# Editing a minibinder against a Camelimonas DUF6378 protein

The target was a DUF6378 domain-containing protein from Camelimonas.

Target sequence: MTHPVRSILDHCAAIVDQRGQPYGGIEDSFARAATIAGALIGKALDPADVALVLHAVKLARLAGNPGHADSYDDGINYLAFARHLRGVPAPTVKTYDPIRTPIPI

Starting binder: QDVEELIREFAEEALEEDGVDDFYVDILEDLADFLEFLFDYAAKYGLGSPEILKEIKEFLKFLKKLLKAIKAKRKKQ

Modelled complex:
Amino acid sequence: MTHPVRSILDHCAAIVDQRGQPYGGIEDSFARAATIAGALIGKALDPADVALVLHAVKLARLAGNPGHADSYDDGINYLAFARHLRGVPAPTVKTYDPIRTPIPI
Amino acid sequence: QDVEELIREFAEEALEEDGVDDFYVDILEDLADFLEFLFDYAAKYGLGSPEILKEIKEFLKFLKKLLKAIKAKRKKQ
């Protein structure tokens, strides 16, 4: 049986993948937003910082409405976009300890 | 000028992707809200020149109108 958290992550991934939206279109939107934001505050912004701010906005909405599922899902995806836009290398994909092969539930 | 060119370019991209992905439209709305917040902050604390603030305010106005038009078309479909 899939852990319930895995189902949440799968849903977030499906949101990003649906409908074939061009990947570069979203990157360009964050970059354009960062350029405009930098002009507003007089300081250069990284597109990844814009994604982090959007992540924080979703967290703030959860503080006022903890049951709002879309804010969890969007928050997860904005943090993933922030990592991607920053260029942080892909992590080790091993999510289990082979010695601790799953305890049966 | 430069802001108007950015708006036209953004509008052309958004119209080509109209009706394709609700997630993309939601991202654009969140980005517009973010920029509006920064505009209000910059205006309140005197950041940026008055000319730059005016240009960006007009851009935000067009961007929000564009997003409303896209959502209205989606409701008809």

All structures and outcomes here were computed from predicted interfaces, not measured.

## Around the start of helix 2, and helix 3

The first variant changed binder phenylalanine 23 to leucine, early in helix 2, where the ring lay against target Ile15, Val16 and Phe81. Predicted affinity was about the same, and the starting design remained the template for further edits. Leucine kept only Ile15, suggesting that a smaller hydrophobic group could suffice.

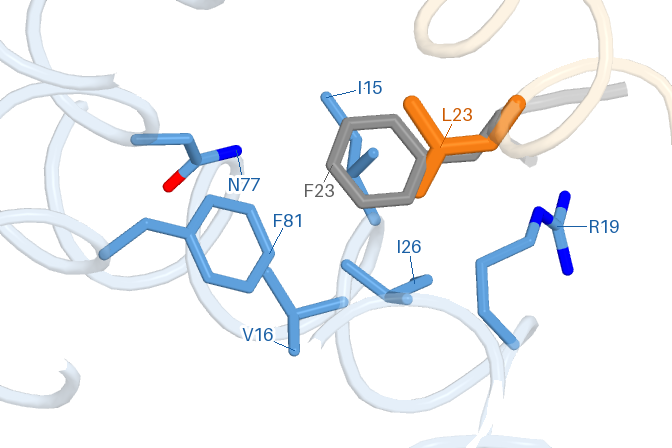
Phenylalanine 23 to leucine near target Ile15, Val16 and Phe81, with the old side chain gray, the new one orange and target residues blue. Each close-up shows one of several predicted models, with close polar atoms joined by dashes; some don't hold up in repeat predictions, and the text doesn't count them.

In helix 3, isoleucine 56 to tryptophan replaced a residue with no steady target contact. The variant scored level with the template and was set aside. Tryptophan reached target Leu40, but the pose shifted and binder Phe23 left target Ile15 and Val16, so gains and losses may have cancelled.

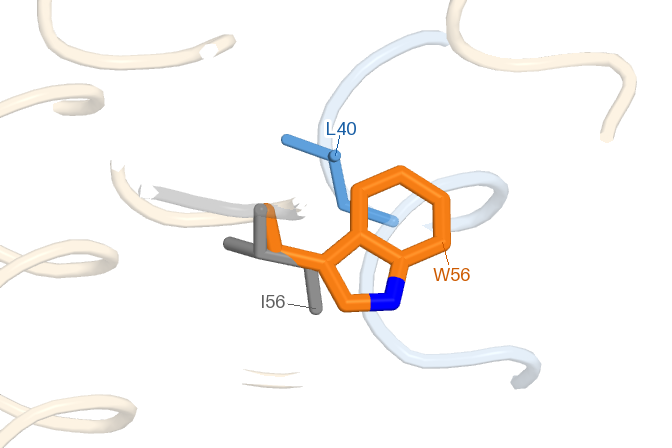
Isoleucine 56 to tryptophan beside target Leu40, with the old binder laid onto the new pose.

Valine 20 to alanine shortened a loop residue that had no consistent contact with the target. The modelled interface was essentially unchanged, and the template stood. Alanine made no steady contact either, which probably explained the indifference.

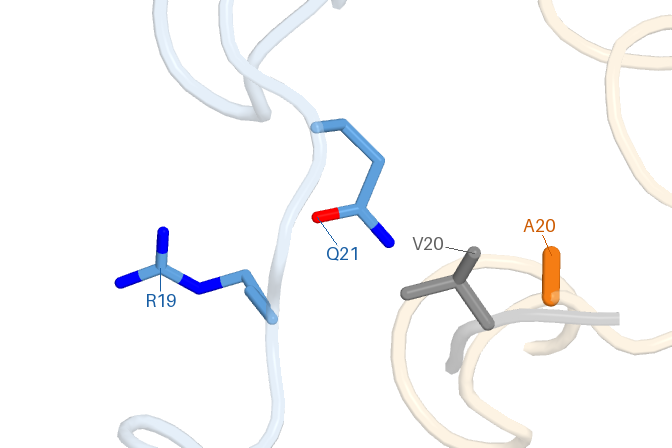
Valine 20 to alanine near target Arg19 and Gln21.

Tyrosine 24 to histidine altered a helix 2 residue that touched target Gln21, Gly25 and Ile26 and hydrogen-bonded to Ser29. Predicted affinity was higher, and this variant became the template. Histidine gave up Gln21 but kept the rest, including the hydrogen bond. Its smaller polar ring may have fitted more comfortably against the target helix.

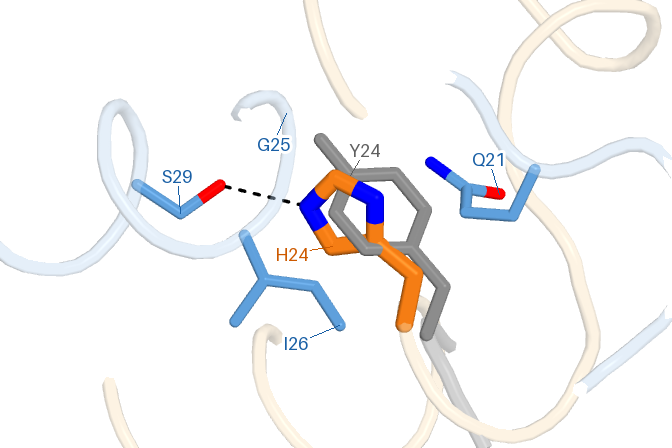
Tyrosine 24 to histidine among target Gln21, Gly25, Ile26 and Ser29.

The next variant combined glycine 19 to asparagine with alanine 72 to glutamate. The loop glycine grazed target Pro22, while the helix 3 alanine had no steady contact. The modelled interface improved, and both edits were carried forward. Neither new residue added a contact, but binder Leu6 gained target Thr35, and binder Phe10 gained Ala33 and Ile36. Helix 1 may have settled more closely, though neither edit could be credited individually.

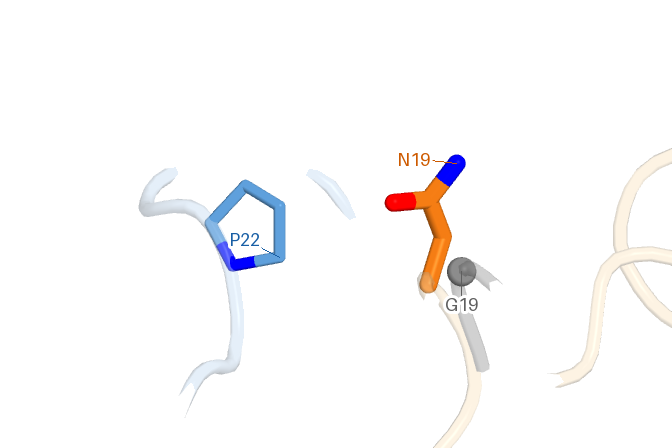
Glycine 19 to asparagine beside target Pro22.

## The helical face and the loop before helix 3

Glutamate 13 to tryptophan was paired with leucine 35 to phenylalanine. In helix 1, Glu13 formed a salt bridge with target Arg32 and a hydrogen bond to Ser29; in helix 2, Leu35 rested on target Ile36 and Ala37. Predicted affinity was far lower, and the pair was dropped. Trp13 lay against target Gly25 and Ser29, Phe35 added Ala33, and binder Phe23 lost target Ile15 and Val16. Either lost polar bonds or added bulk could have been responsible.

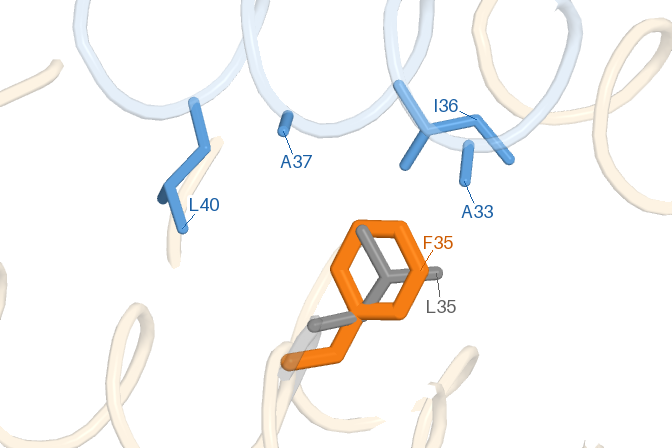
Leucine 35 to phenylalanine beside target Ala33, Ile36, Ala37 and Leu40.

Aspartate 26 to phenylalanine changed a helix 2 residue that only brushed target Tyr78. The edit was expected to reduce affinity and was not kept. The ring met target Asp74, a charged and probably poor partner for it, while binder Phe10 lost target Ala33 and Ile36.

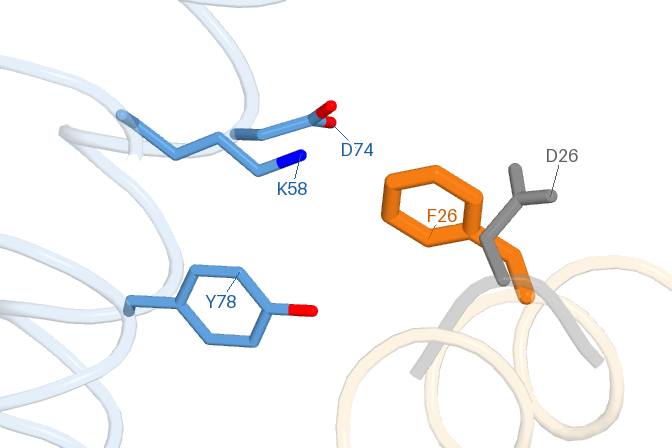
Aspartate 26 to phenylalanine near target Lys58, Asp74 and Tyr78.

Glycine 48 to leucine added a side chain to the loop before helix 3, which lightly touched target Ala39 and Leu40. This variant scored below the template and was discarded. Leucine hardly reached Leu40, and binder Ile56 lost its hold on that residue. The loop may have needed glycine's small size or backbone freedom.

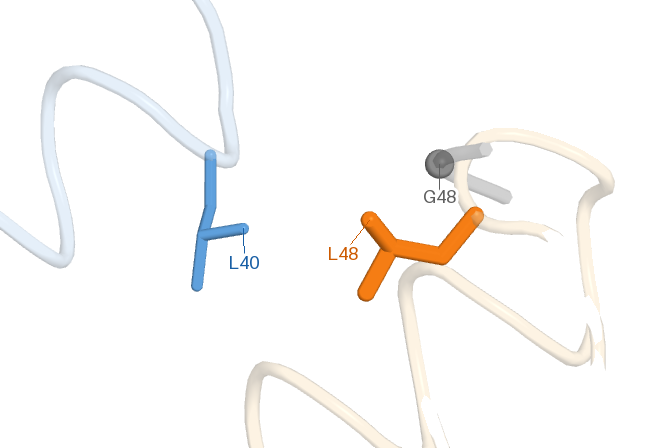
Glycine 48 to leucine beside target Leu40, with the old binder laid onto the new pose.

Glutamate 13 to tryptophan was then made alone, again removing the bonds to target Arg32 and Ser29. It was predicted to boost binding greatly and gave the new template. Tryptophan now lay against Arg32, whose long, flat-tipped side chain can suit an aromatic partner. Binder Leu38 also gained target Leu40 and Ile41, and binder Phe59 reached Ile36. The contrast implicated Phe35 in the earlier pair's decline, perhaps through crowding.

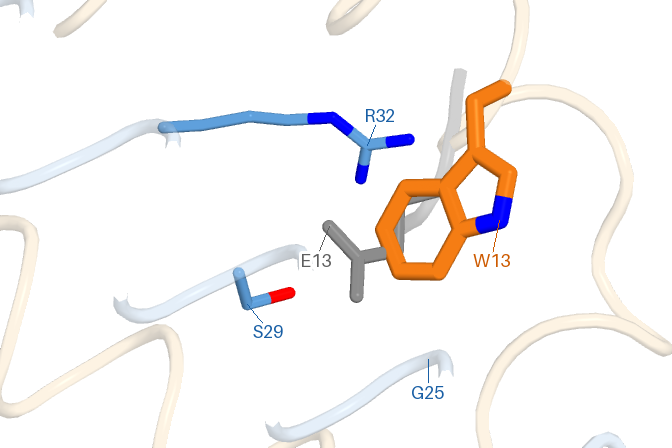
Glutamate 13 to tryptophan near target Gly25, Ser29 and Arg32.

## Helix 1 and the loops

Valine 3 to proline replaced a helix 1 residue in contact with target Ala39. The variant scored far below the template and was dropped. It could not be placed confidently on the target, so no new contacts could be read. Proline lacks a backbone amide hydrogen and may have disturbed the start of the helix.

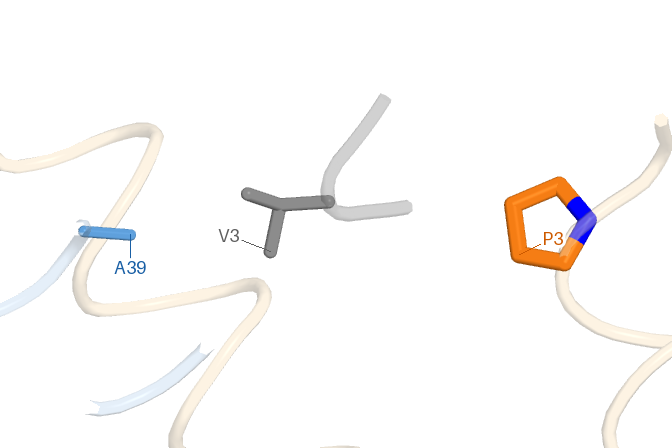
Valine 3 to proline near target Ala39, with the variant laid onto the earlier design's pose.

Aspartate 21 to serine removed a charge from a loop position that skimmed target Gln18. The modelled interface deteriorated, so aspartate stayed. Serine made fuller contact with Gln18, and the contacts did not explain the decline.

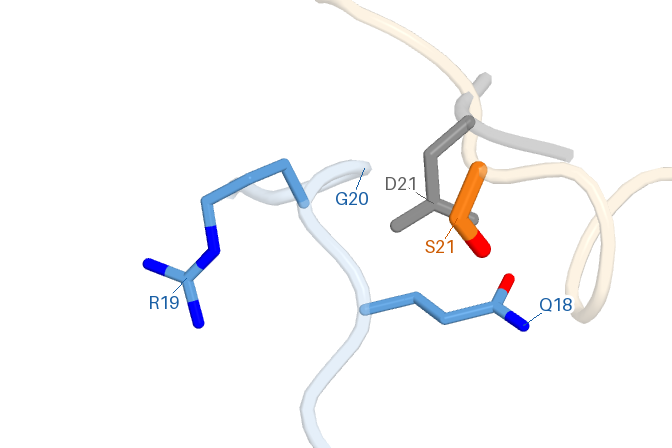
Aspartate 21 to serine near target Gln18, Arg19 and Gly20.

Phenylalanine 10 to asparagine exchanged a helix 1 ring that nestled against target Arg32 and Ile36. Predicted affinity was much lower, and the template was retained. Asparagine made no steady contact, and binder Leu6 lost those same target residues. The ring probably anchored this stretch in a way a short polar side chain could not.

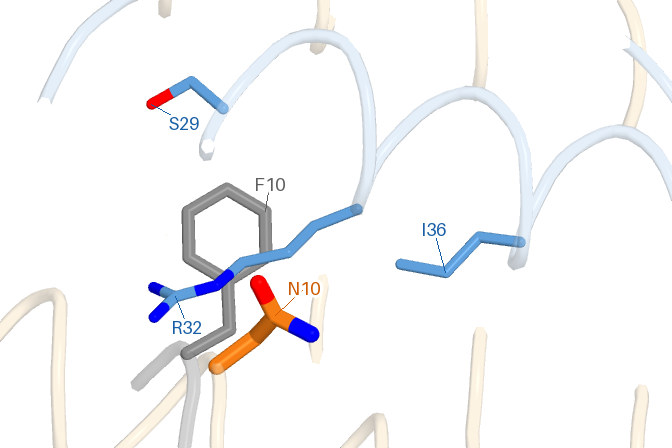
Phenylalanine 10 to asparagine near target Ser29, Arg32 and Ile36.

Glycine 48 to histidine revisited the loop, which now just grazed target Ala39. The edit was predicted to diminish binding sharply and was left out. Histidine hydrogen-bonded to the backbone of target Ala39 and Leu40, but binder Leu6, Leu35 and Leu38 lost target Arg32, Ala33 and Leu40, respectively. As with leucine, replacing this glycine seemed to unsettle packing elsewhere.

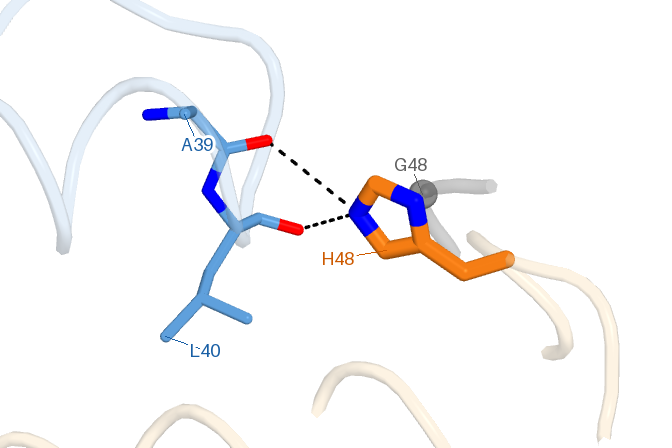
Glycine 48 to histidine beside target Ala39 and Leu40.

Leucine 6 to lysine put a charge where helix 1 met target Arg32, Thr35 and Ile36. The modelled interface deteriorated severely, and leucine was kept. Lysine held only Thr35, probably because it covered Ile36 poorly and was repelled by Arg32.

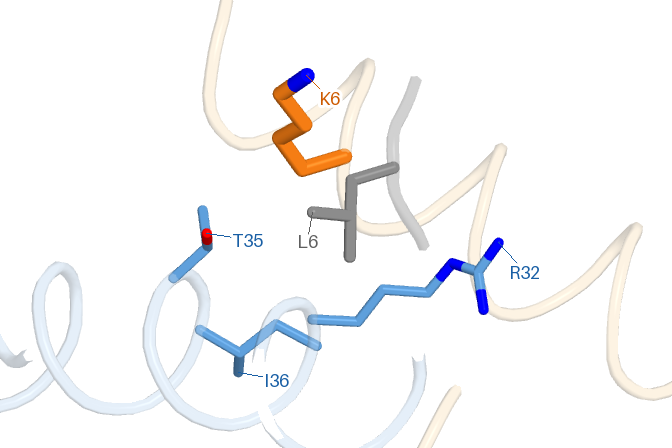
Leucine 6 to lysine near target Arg32, Thr35 and Ile36.

## The middle of helix 2

Phenylalanine 34 to tryptophan enlarged a ring seated among target Ala37, Val50 and Val53. This was expected to reduce affinity greatly, so the template did not change. Tryptophan touched target Val53 and Val57, the pose shifted, and binder Leu6 lost target Arg32 and Ile36. The larger ring probably could not fit the original pocket.

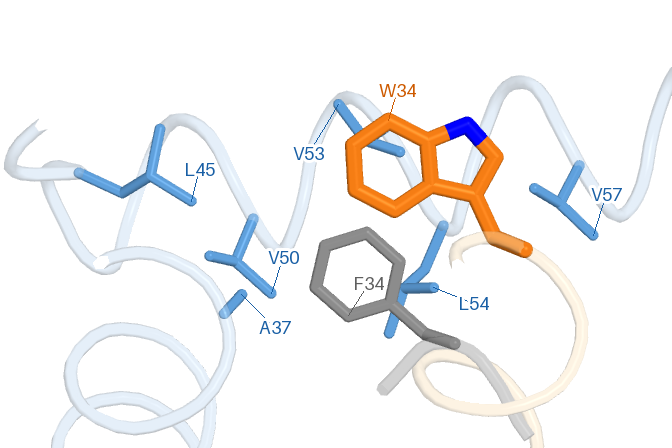
Phenylalanine 34 to tryptophan among target Ala37, Val50, Val53 and Val57.

Leucine 31 to isoleucine reshaped a side chain that contacted target Ser29, Phe30, Ala33 and Leu54. Predicted affinity stayed about level, and the edit was not adopted. Isoleucine kept all but Leu54, suggesting that a hydrophobic residue of similar size was tolerated.

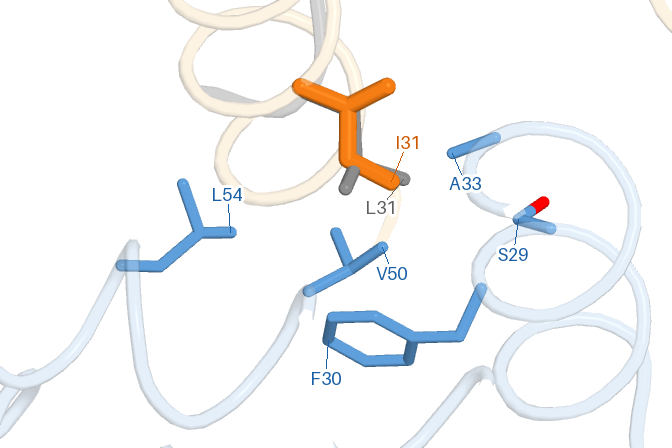
Leucine 31 to isoleucine among target Ser29, Phe30, Ala33 and Leu54.

## The whole interface

The best design carried glutamate 13 to tryptophan, glycine 19 to asparagine, tyrosine 24 to histidine and alanine 72 to glutamate. It scored far above the start, with a confidently predicted interface.

Final binder: QDVEELIREFAEWALEEDNVDDFHVDILEDLADFLEFLFDYAAKYGLGSPEILKEIKEFLKFLKKLLKAIKEKRKKQ

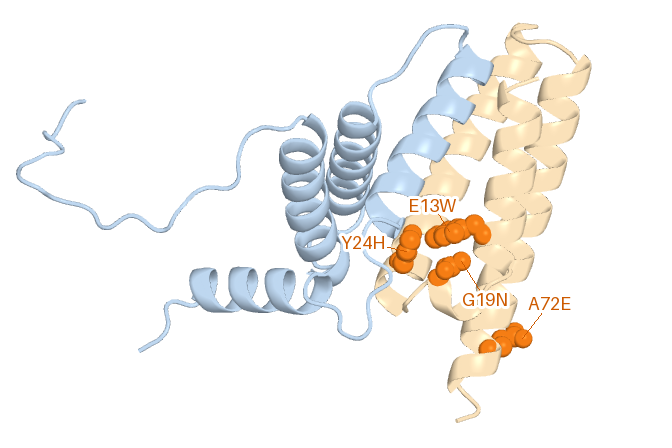
The final complex, with the target pale blue, the binder pale orange and side chains that differ from the start as orange spheres.

The predictions favored a largely hydrophobic binder face. Helix 1 did best with Leu6 and Phe10 covering target Arg32 and Ile36, and with Trp13 on Arg32 in place of a salt bridge. Helix 2 favored His24 at target Ser29, Phe34 in the pocket by Val50 and Val53, and Leu35 against Ile36 and Ala37, while positions 23 and 31 tolerated another hydrophobic side chain. Binder Asp30, paired with target Lys58 and Tyr78, and binder Leu38, on target Leu40 and Ile41, also contributed contacts but were never edited.

The predictions argued against proline at binder position 3, lysine at 6, asparagine at 10, and extra bulk at 34 and probably 35. They also favored keeping Asp21, Asp26 and Gly48, although these scarcely touched the target.